The target is a sigma factor from Streptosporangiaceae.

Target sequence: MSGVEHDFGAFVAARATSLLRVAYLACGDETEAEDLLQTALERTYRKWDRVDHDNPEPYVRRVIVNAAISRARRRAVLSIVPMHSPPERPARGGGPG

Starting antibody Fv, with heavy chain (HC) and light chain (LC) each numbered sequentially: VH: EVKLEESGGGLVQPGGSMKLSCVASGFDLNLVQLNWVRQSPEKGLEWVAEIFYKSSKWVTYYAESVKGRFTISSDKSKRSVYLQMNNLRAEDTGIYFCSLVDDVYDYWGQGTLVTVSS VL: QAVVTQESALTTSPGETVTLTCRSSTGAVTKKDDANWVQEKPDHLFTGLIGGTDDRVPGVPARFSGSLIGDKAALTITGAQTDDEAIYFCALSYSKSIVFGGGTKLTVL

Backbone model:
């Protein structure tokens, strides 16, 4: 394992739980929060040579929050429905929330 | 709100110098890779330089065509990134953008025109 | 020096699916190349669409998607609109540089 890969692995091991909480606070759903964190860590890994290894967590938090915002905007677009009543939950998976 | 605003372009003679500025708001400069990119009719889009913060230092990379003549720098207190261009050539003519290319936001400024002509 | 190649022009119609491609002179494009797609409209208005091969930039319509197809990066517009008429650039990231393609002029008739 190169020093770069070792440093990233150590960061993930140390911070994954706190970052998952950030993801949960950003989206409110445990399953979505896990997916958000996975996406953020994958992007961080590809950019690791440009991330500040002394303090990588703010970068990852930025990625998580922006991904959550992007997903919320997509849901709002897909839910262009008159606001006469509360939105109903989807009866099954595969639909937008 | 992420916003990038370039300034400092204009007309300059070959061999001259010019300094471009990019004012960046809505994010922490320590958390991004900020780039200068230029556009010309002859070459299309051309990446010029990159700056990012790592290990208590500002790290810089340059395109070969500008290395040794251009210097990218930052002043975090002014939320600004600069491009000092020396020994300008006609082929440096173009619209210069600051941009977060390949970043989560991937935002671009409006551009500033640099014309290098006798 | 790496060269990034795109189709110079493509034509599509409203409602159709069109795919733009991005090839590297150094070999197959992979996720490590962090393919980036940017739209240019008049007057020099650049909007980022896709970063990291397939990550849609916040606010970009869902009809835009990024992928790897064979040895190339690809931008797919599913259900093209007349407003999608623009020039599309791809960029690939190398260790200490970024290289743009020549851009694809997309016409929607």
């Amino acid at each position: 394992m190169s020093g770069v890969e070792h440093d990233f692995g150590a960061f993930v091991a140390a911070r994954a739980t706190s970052l998952l909480r950030v993801a949960y606070l950003a989206c409110g759903d445990e399953t979505e929060a896990e997916d958000l964190l996975q996406t953020a860590l994958e992007r961080t890994y590809r950019k690791w040579d440009r991330v500040d290894h002394d303090n990588p967590e703010p970068y990852v938090r930025r990625v998580i929050v922006n991904a959550a915002i992007s997903r919320a905007r997509r849901r709002a677009v897909l839910s262009i429905v008159p606001m006469h009543s509360p939105p109903e939950r989807p009866a099954r998976g595969g639909g937008p929330g | 709100e992420v916003k990038l605003e370039e300034s400092g372009g204009g007309l300059v003679q070959p061999g001259g110098s010019m300094k471009l500025s990019c004012v960046a708001s809505g994010f922490d400069l320590n958390l991004v890779q900020l780039n200068w990119v230029r556009q010309s009719p002859e070459k299309g889009l051309e990446w010029v330089a990159e700056i990012f913060y790592k290990s208590s230092k500002w790290v810089t990379y340059y395109a070969e065509s500008v290395k040794g003549r251009f210097t990218i720098s930052s002043d975090k207190s002014k939320r600004s990134v600069y491009l000092q261009m020396n020994n300008l050539r006609a082929e440096d003519t173009g619209i210069y953008f600051c941009s977060l290319v390949d970043d989560v936001y991937d935002y671009w400024g409006q551009g500033t025109l640099v014309t290098v002509s006798s | 020096q790496a060269v990034v190649t795109q189709e110079s022009a493509l034509t599509t119609s409203p409602g159709e699916t069109v795919t733009l491609t991005c090839r590297s002179s150094t070999g197959a494009v992979t996720k490590k190349d962090d393919a980036n797609w940017v739209q240019e409209k008049p007057d020099h208005l650049f909007t980022g669409l896709i970063g990291g091969t397939d990550d849609r930039v916040p606010g970009v319509p869902a009809r835009f998607s990024g992928s790897l197809i064979g040895d190339k990066a690809a931008l797919t517009i599913t259900g093209a609109q007349t407003d999608d008429e623009a020039i599309y650039f791809c960029a690939l990231s190398y260790s200490k540089s970024i290289v743009f393609g020549g851009g694809t002029k997309l016409t929607v008739l």

All structures and binding effects described here are computed predictions, not experimental measurements.

## Trial 1

Binding-wise, the HC S55N/D102E plus LC D55E variant is predicted to be improved. In CDR-H2, HC N55 keeps the backbone hydrogen bond to target D52 and adds a bond to the backbone of target H53. HC E102 preserves the salt bridge with target K47, while LC E55 pairs with target R46 as well as R43. HC Y105 loses its packing against target R62. Longer side chains of similar chemistry plausibly reach more partners, although no single change can be credited. The variant becomes the parent sequence.

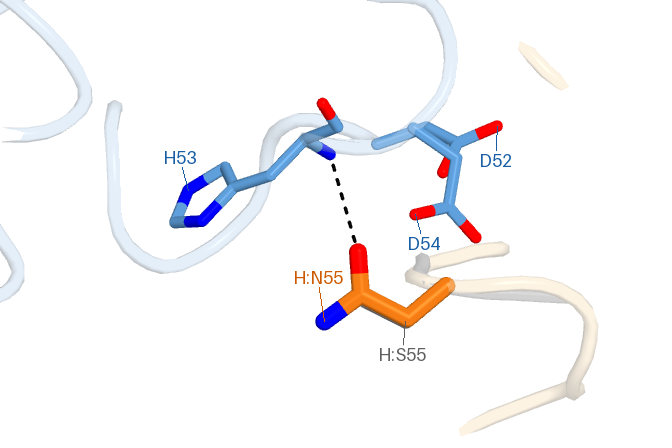
HC S55N beside target D52, H53 and D54, with the old binder laid onto the new pose, the old side chain gray, the new one orange and target residues blue. Each close-up shows one of several predicted models, with close polar atoms joined by dashes; a bond that most other predictions lack is treated as absent in the text.

## Trial 2

Once HC G26N/N55H and LC P58T are introduced, the antibody is predicted to become a much weaker binder. No reliable pose emerges, so the new contacts are unknown. In the parent sequence, HC N55 bonds to target D52 and H53, LC P58 rests against target I69, and HC G26 makes no stable contact. Histidine may fit the target loop poorly, or replacing glycine and proline may disturb the antibody's own loops. The changes are discarded.

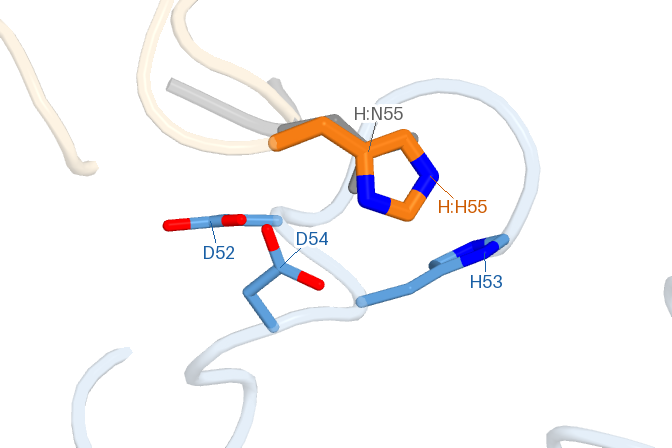
HC N55H with target D52, H53 and D54.

## Trial 3

Following HC F52G, the modelled complex is far less stable and has no dependable pose. The HC F52 ring lies against target R50, which also contacts HC Q33, E50 and Y61. Glycine removes that surface and makes CDR-H2 more flexible, and either effect could explain the loss. This lone change shows that the position matters, and F52 stays.

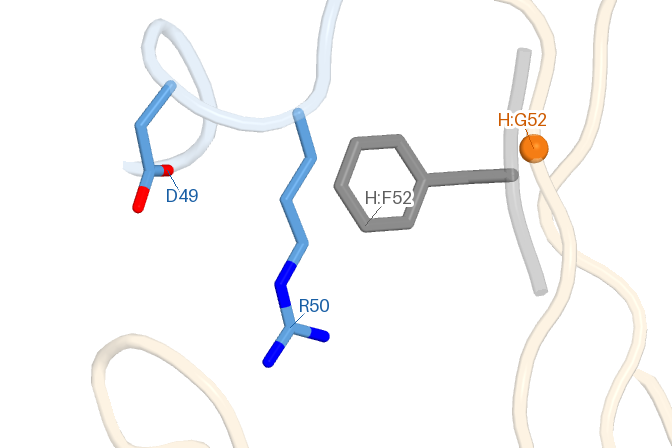
HC F52G with target D49 and R50.

## Trial 4

LC Y94R/S95Y appears, in the prediction, to impair binding. Position 94 of CDR-L3 only grazes target R50 with either side chain. LC S95 hydrogen-bonds to R50 through its backbone, whereas Y95 makes no persistent contact here. The lost bond and an added positive charge near an arginine are both possible causes. Neither change is kept.

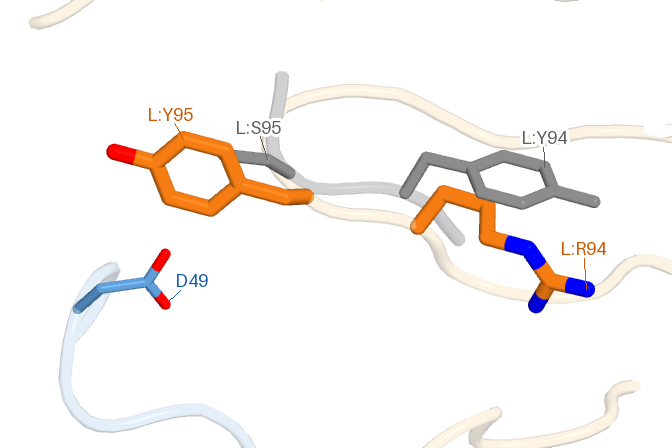
LC S95Y and Y94R near target D49.

## Trial 5

The sequence containing HC V101I is predicted to bind more tightly. Neither valine nor isoleucine at this CDR-H3 position makes steady contact with the target. However, the pose shifts: HC Y105 regains its packing against target R62, and LC R56 loses a backbone hydrogen bond to target S70. The extra methylene probably acts indirectly, by adjusting how the loop sits. V101I joins the parent sequence.

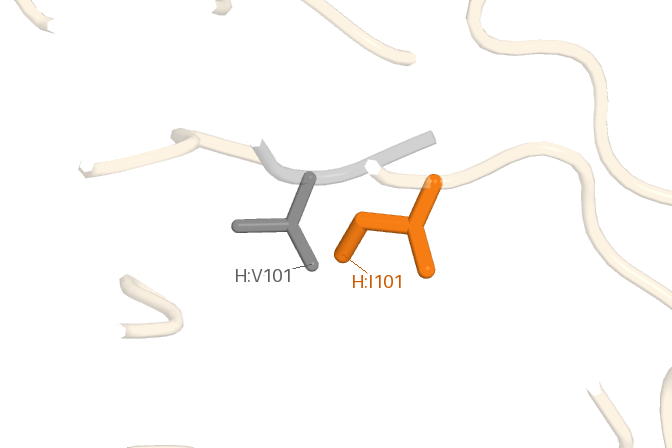
HC V101I, with no target residue near enough to draw.

## Trial 6

For HC L29F/D106E plus LC K32M versus the parent sequence, predicted binding strongly favors the parent. LC M32 in CDR-L1 packs against target R46, which the lysine only brushed, and neither HC position holds a target contact before or after.

The pose moves, breaking the salt bridges from HC E102 to target K47 and from HC D103 to target R62, and separating HC V104 from target V63. New contacts, including HC L31 with target Y59 and HC D103 with target R43, apparently do not compensate. The set is dropped.

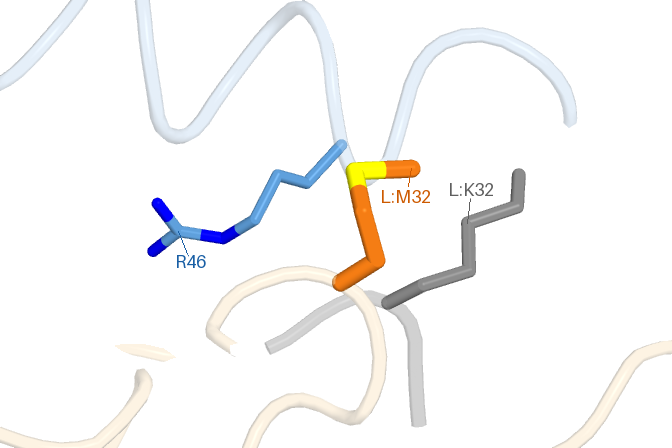
LC K32M with target R46.

## Trial 7

In binding terms, the LC K32M/V57M variant is predicted to be impaired. LC M32 again lies against target R46, while position 57 in CDR-L2 stays off the target. HC Y105 trades packing on target R62 for a hydrogen bond to target N66, and LC P58 loses contact with N66. HC D103 and LC R56 gain backbone hydrogen bonds to target R43 and S70, respectively. These mixed exchanges do not clearly explain the decline. The parent sequence is retained.

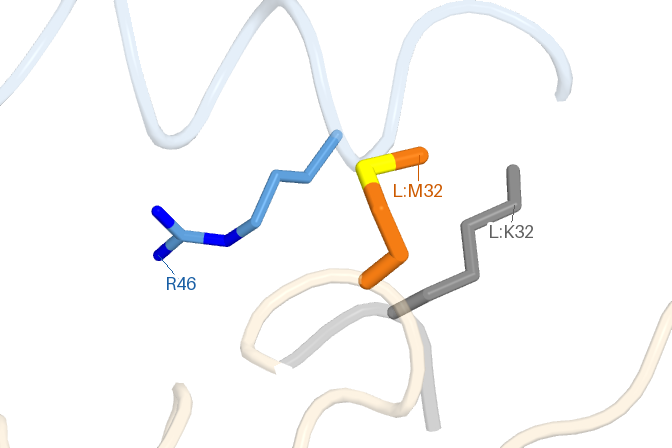
LC K32M beside target R46.

## Trial 8

Once HC D103Y and LC S93K/S97G are introduced, the expected result is a far weaker binder, and its pose cannot be assigned with confidence. In the parent sequence, HC D103 forms a salt bridge with target R62, while the CDR-L3 serines have little or no target contact. Replacing an acid with a bulky ring and adding a lysine probably both suit this basic surface poorly. None of the changes is carried forward.

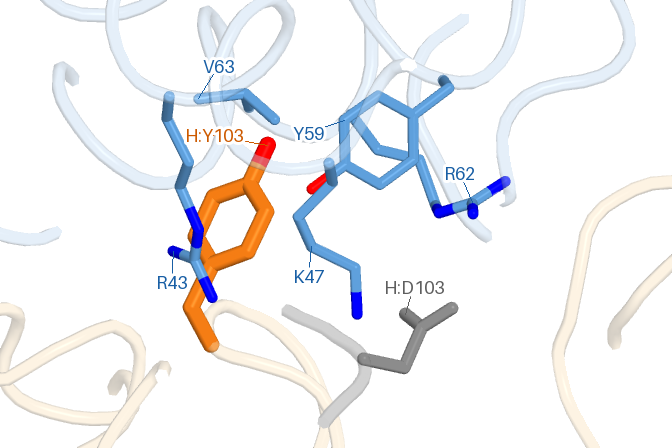
HC D103Y laid onto the earlier design's pose, with target R43, K47, Y59, R62 and V63.

## Trial 9

Following HC L29F and LC K32M, the computed complex is much less stable. LC M32 packs against target R46 and HC F29 makes no lasting contact. As in trial 6, the pose shifts and CDR-H3 loses its links to target K47, R62 and V63, so that setback does not require HC D106E. Trial 7 carries K32M without these losses, which suggests that the larger HC F29 reshapes CDR-H1 from within. The pair is rejected.

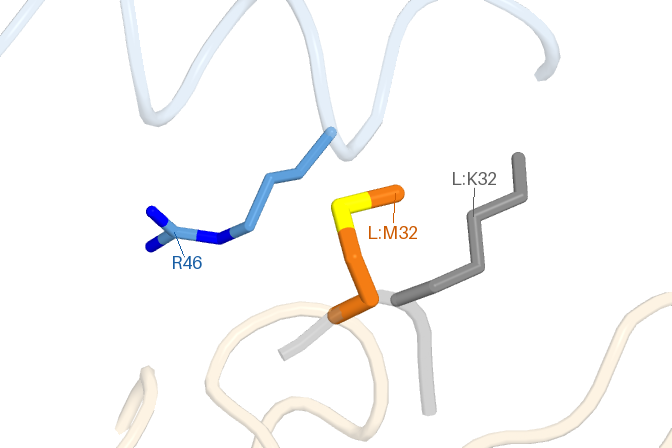
LC K32M next to target R46.

## Trial 10

LC V57M/I98R appears in the model to impair binding severely, leaving no trustworthy pose. Neither original residue has a stable target contact, so direct contacts offer no explanation. An arginine in place of the hydrophobic LC I98 could disturb CDR-L3 or add unwelcome positive charge in this background. The parent sequence stands.

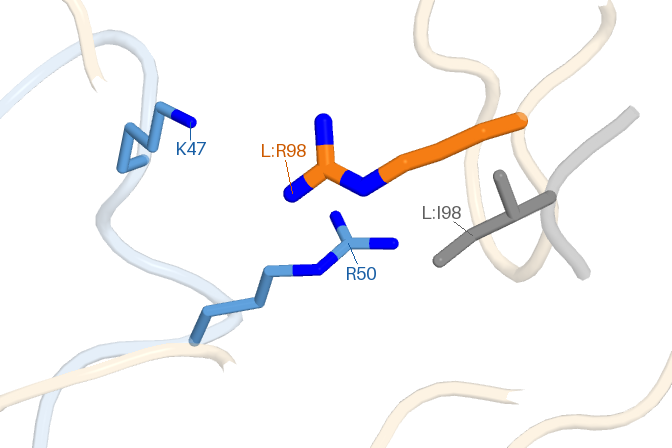
LC I98R with target K47 and R50.

## Trial 11

The sequence containing HC Y53Q/S56E is predicted to bind far more loosely, and its placement on the target is unresolved. In the parent sequence, HC Y53 and S56 lightly touch target D52 and D54, respectively. This loop is acidic, unlike much of the site, so a glutamate may be repelled. Loss of the tyrosine ring may also contribute. Both changes are set aside.

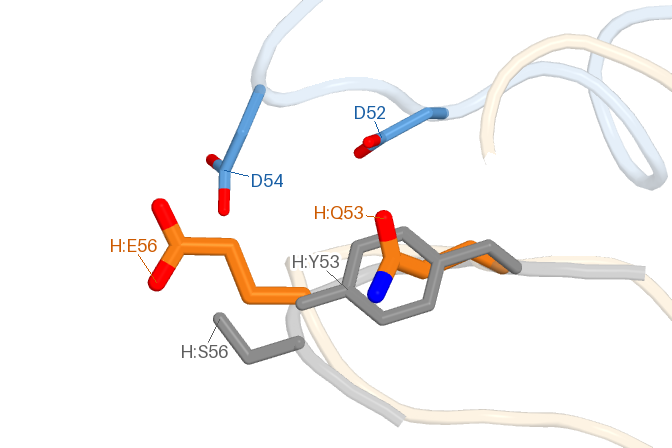
HC S56E and Y53Q with target D52 and D54.

## Trial 12

For LC K32M/V57M/I98R versus the parent sequence, the variant has a large predicted binding advantage. LC M32 packs against target R46, while LC M57 and R98 make no steady contact. In a shifted pose, HC L31 gains packing on target Y59, HC Y53 settles against target D52, and HC S56 hydrogen-bonds to target D54. HC L31 loses a backbone hydrogen bond to target R62, and the HC E102 and D103 salt bridges to target K47 and R62 break.

Adding I98R reverses the result of trial 7, and adding K32M reverses that of trial 10, so the changes seem to depend on one another. Methionine may suit R46 by offering a flexible nonpolar surface without like charge, but that alone cannot explain the gain. The variant becomes the parent sequence.

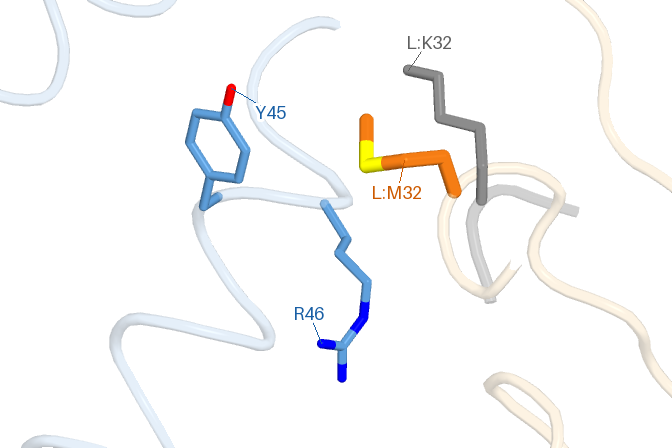
LC K32M with target Y45 and R46.

## Trial 13

Binding-wise, the HC D106E plus LC R56I variant is modelled as improved. Neither position holds a target contact before or after. Elsewhere, LC D34 goes from a salt bridge with target K47 to simple packing, which does not account for the gain. LC R56 lies near target R74 in the starting design, so removing its charge may ease repulsion. Both changes enter the parent sequence.

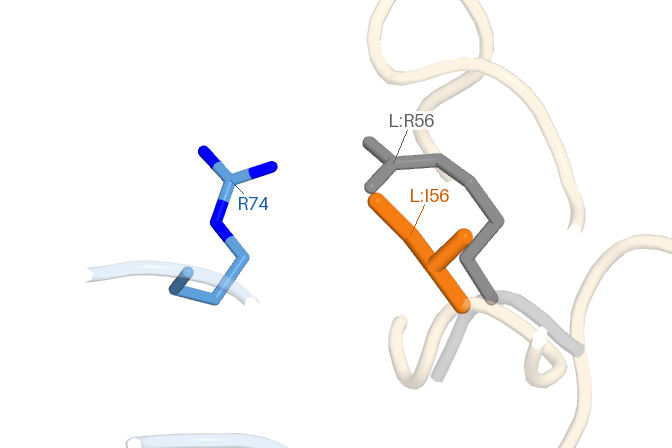
LC R56I with target R74.

## Trial 14

Once HC Q33R and LC K31P are introduced, the antibody is expected to be a much weaker binder. HC R33 still packs against target R50 but now places a positive charge beside it. LC P31 keeps contact with target R46 and removes a like-charge pairing, though proline may strain CDR-L1. The pose shifts and LC D34 recovers its salt bridge with target K47. Repulsion at R50 is a plausible, unisolated cause of the loss. The changes are discarded.

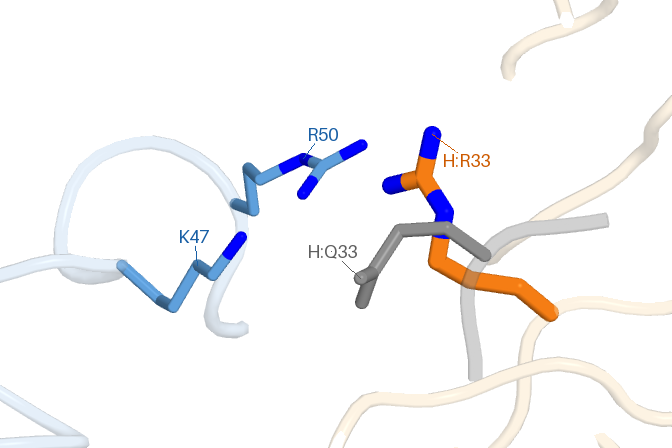
HC Q33R with target K47 and R50.

## Trial 15

Following HC F52Y and LC M32K/E55D, the predicted complex is less stable. HC Y52 lies against target R50 as phenylalanine does, but LC K32 gives up methionine's packing on target R46. LC D55 forms salt bridges with target R43 and R46, yet lacks glutamate's packing against R43. LC D34 again pairs with target K47. Lost packing may outweigh the added charge pairs, although the tyrosine hydroxyl could also play a part. The parent sequence is kept.

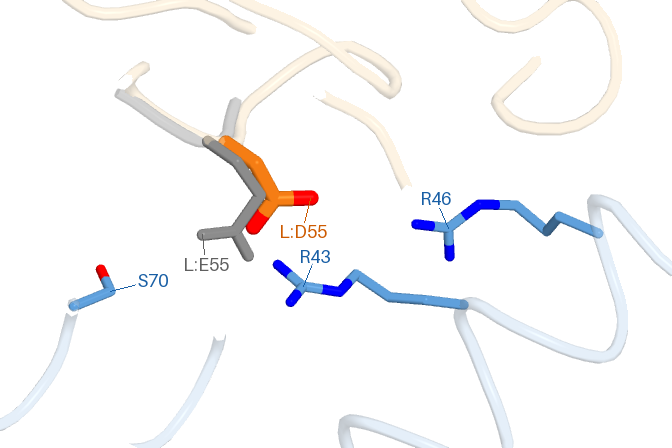
LC E55D with target R43, R46 and S70.

## Trial 16

HC D103T with LC S95Y appears to impair modelled binding. In the parent sequence, HC D103 now forms a salt bridge with target R43, packs against target V63, and hydrogen-bonds to target N66 and, through its backbone, K47. Threonine keeps all but the salt bridge and adds packing on target R62, while HC V104 loses contact with R43. LC Y95 retains the backbone bond to target R50 this time. The weakened hold on R43 is a likely cause, though S95Y may contribute. Neither change is adopted.

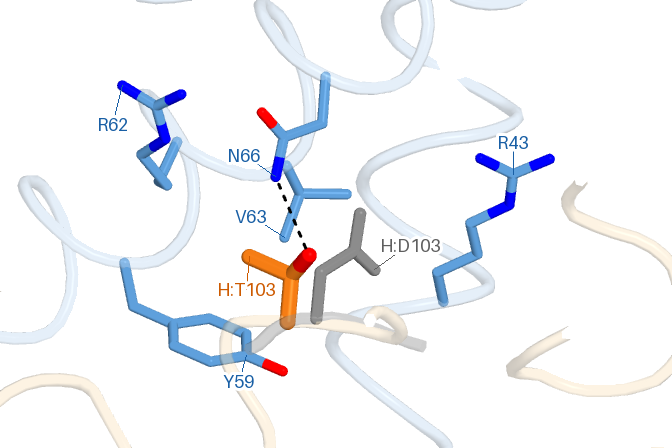
HC D103T with target R43, Y59, R62, V63 and N66.

## Trial 17

The sequence containing HC D103I and LC D34Q is predicted to bind much more loosely. HC I103 packs against target Y59, R62 and V63 but loses both the R43 salt bridge and the N66 hydrogen bond. LC Q34 contacts target K47 as aspartate does, without the complementary charge. Packing also disappears between HC Y53, E102 and V104 and target D52, R62 and R43, respectively. Hydrophobic contact seems a poor substitute for acids on this basic face. The changes are not kept.

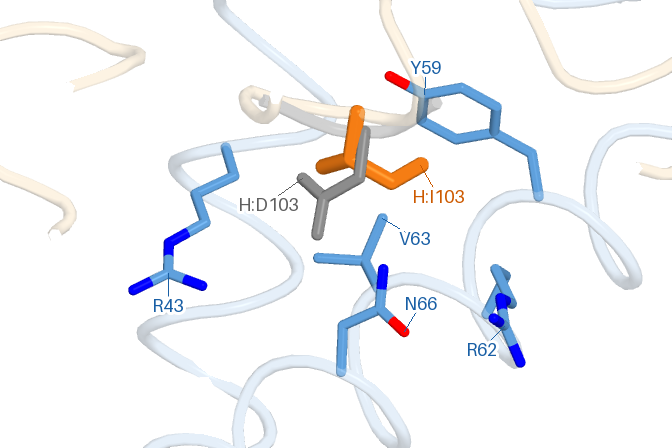
HC D103I among target R43, Y59, R62, V63 and N66.

## Final design

The best design comes from trial 13 and is predicted to bind far better than the start, with a confidently modelled interface. It carries HC S55N/V101I/D102E/D106E and LC K32M/D55E/R56I/V57M/I98R.

Final sequence: VH: EVKLEESGGGLVQPGGSMKLSCVASGFDLNLVQLNWVRQSPEKGLEWVAEIFYKNSKWVTYYAESVKGRFTISSDKSKRSVYLQMNNLRAEDTGIYFCSLIEDVYEYWGQGTLVTVSS VL: QAVVTQESALTTSPGETVTLTCRSSTGAVTKMDDANWVQEKPDHLFTGLIGGTDEIMPGVPARFSGSLIGDKAALTITGAQTDDEAIYFCALSYSKSRVFGGGTKLTVL

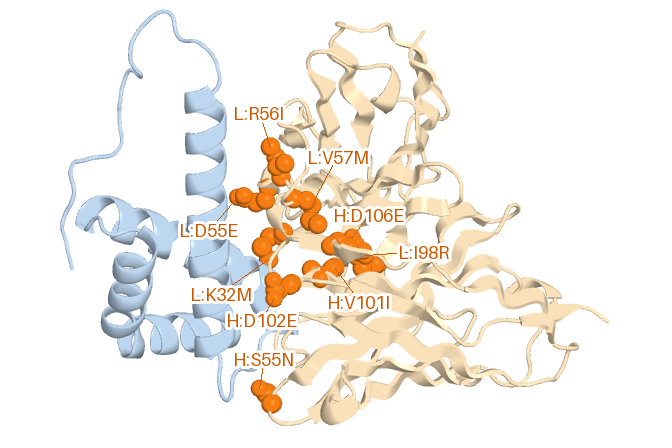
The whole final complex, with the target pale blue, the binder pale orange and side chains that differ from the start as orange spheres.

## What the target wants

The predictions favor acids facing the target's basic helices: HC D103 and LC E55 at target R43, HC E102 at target R62, and LC D34 near target K47. Around target R50, they favor an aromatic HC F52, a neutral HC Q33 and an acidic HC E50, supported by HC Y61 and the LC S95 backbone. The target's D52–D54 loop suits neutral hydrogen-bonding side chains at HC N55 and S56, with HC Y53 and K54 packing alongside.

Nonpolar contact comes from HC L31 on target P58 and Y59, and from LC M32 on target R46, the latter favored only in company with LC V57M/I98R. Away from direct contact, HC I101 is preferred to valine.

The predictions argue against removing the HC F52 ring and, less directly, against neutralizing HC D103, enlarging HC L29, or placing like charges beside target R50 or D54. Most of these preferences come from combined changes and may depend on the surrounding sequence.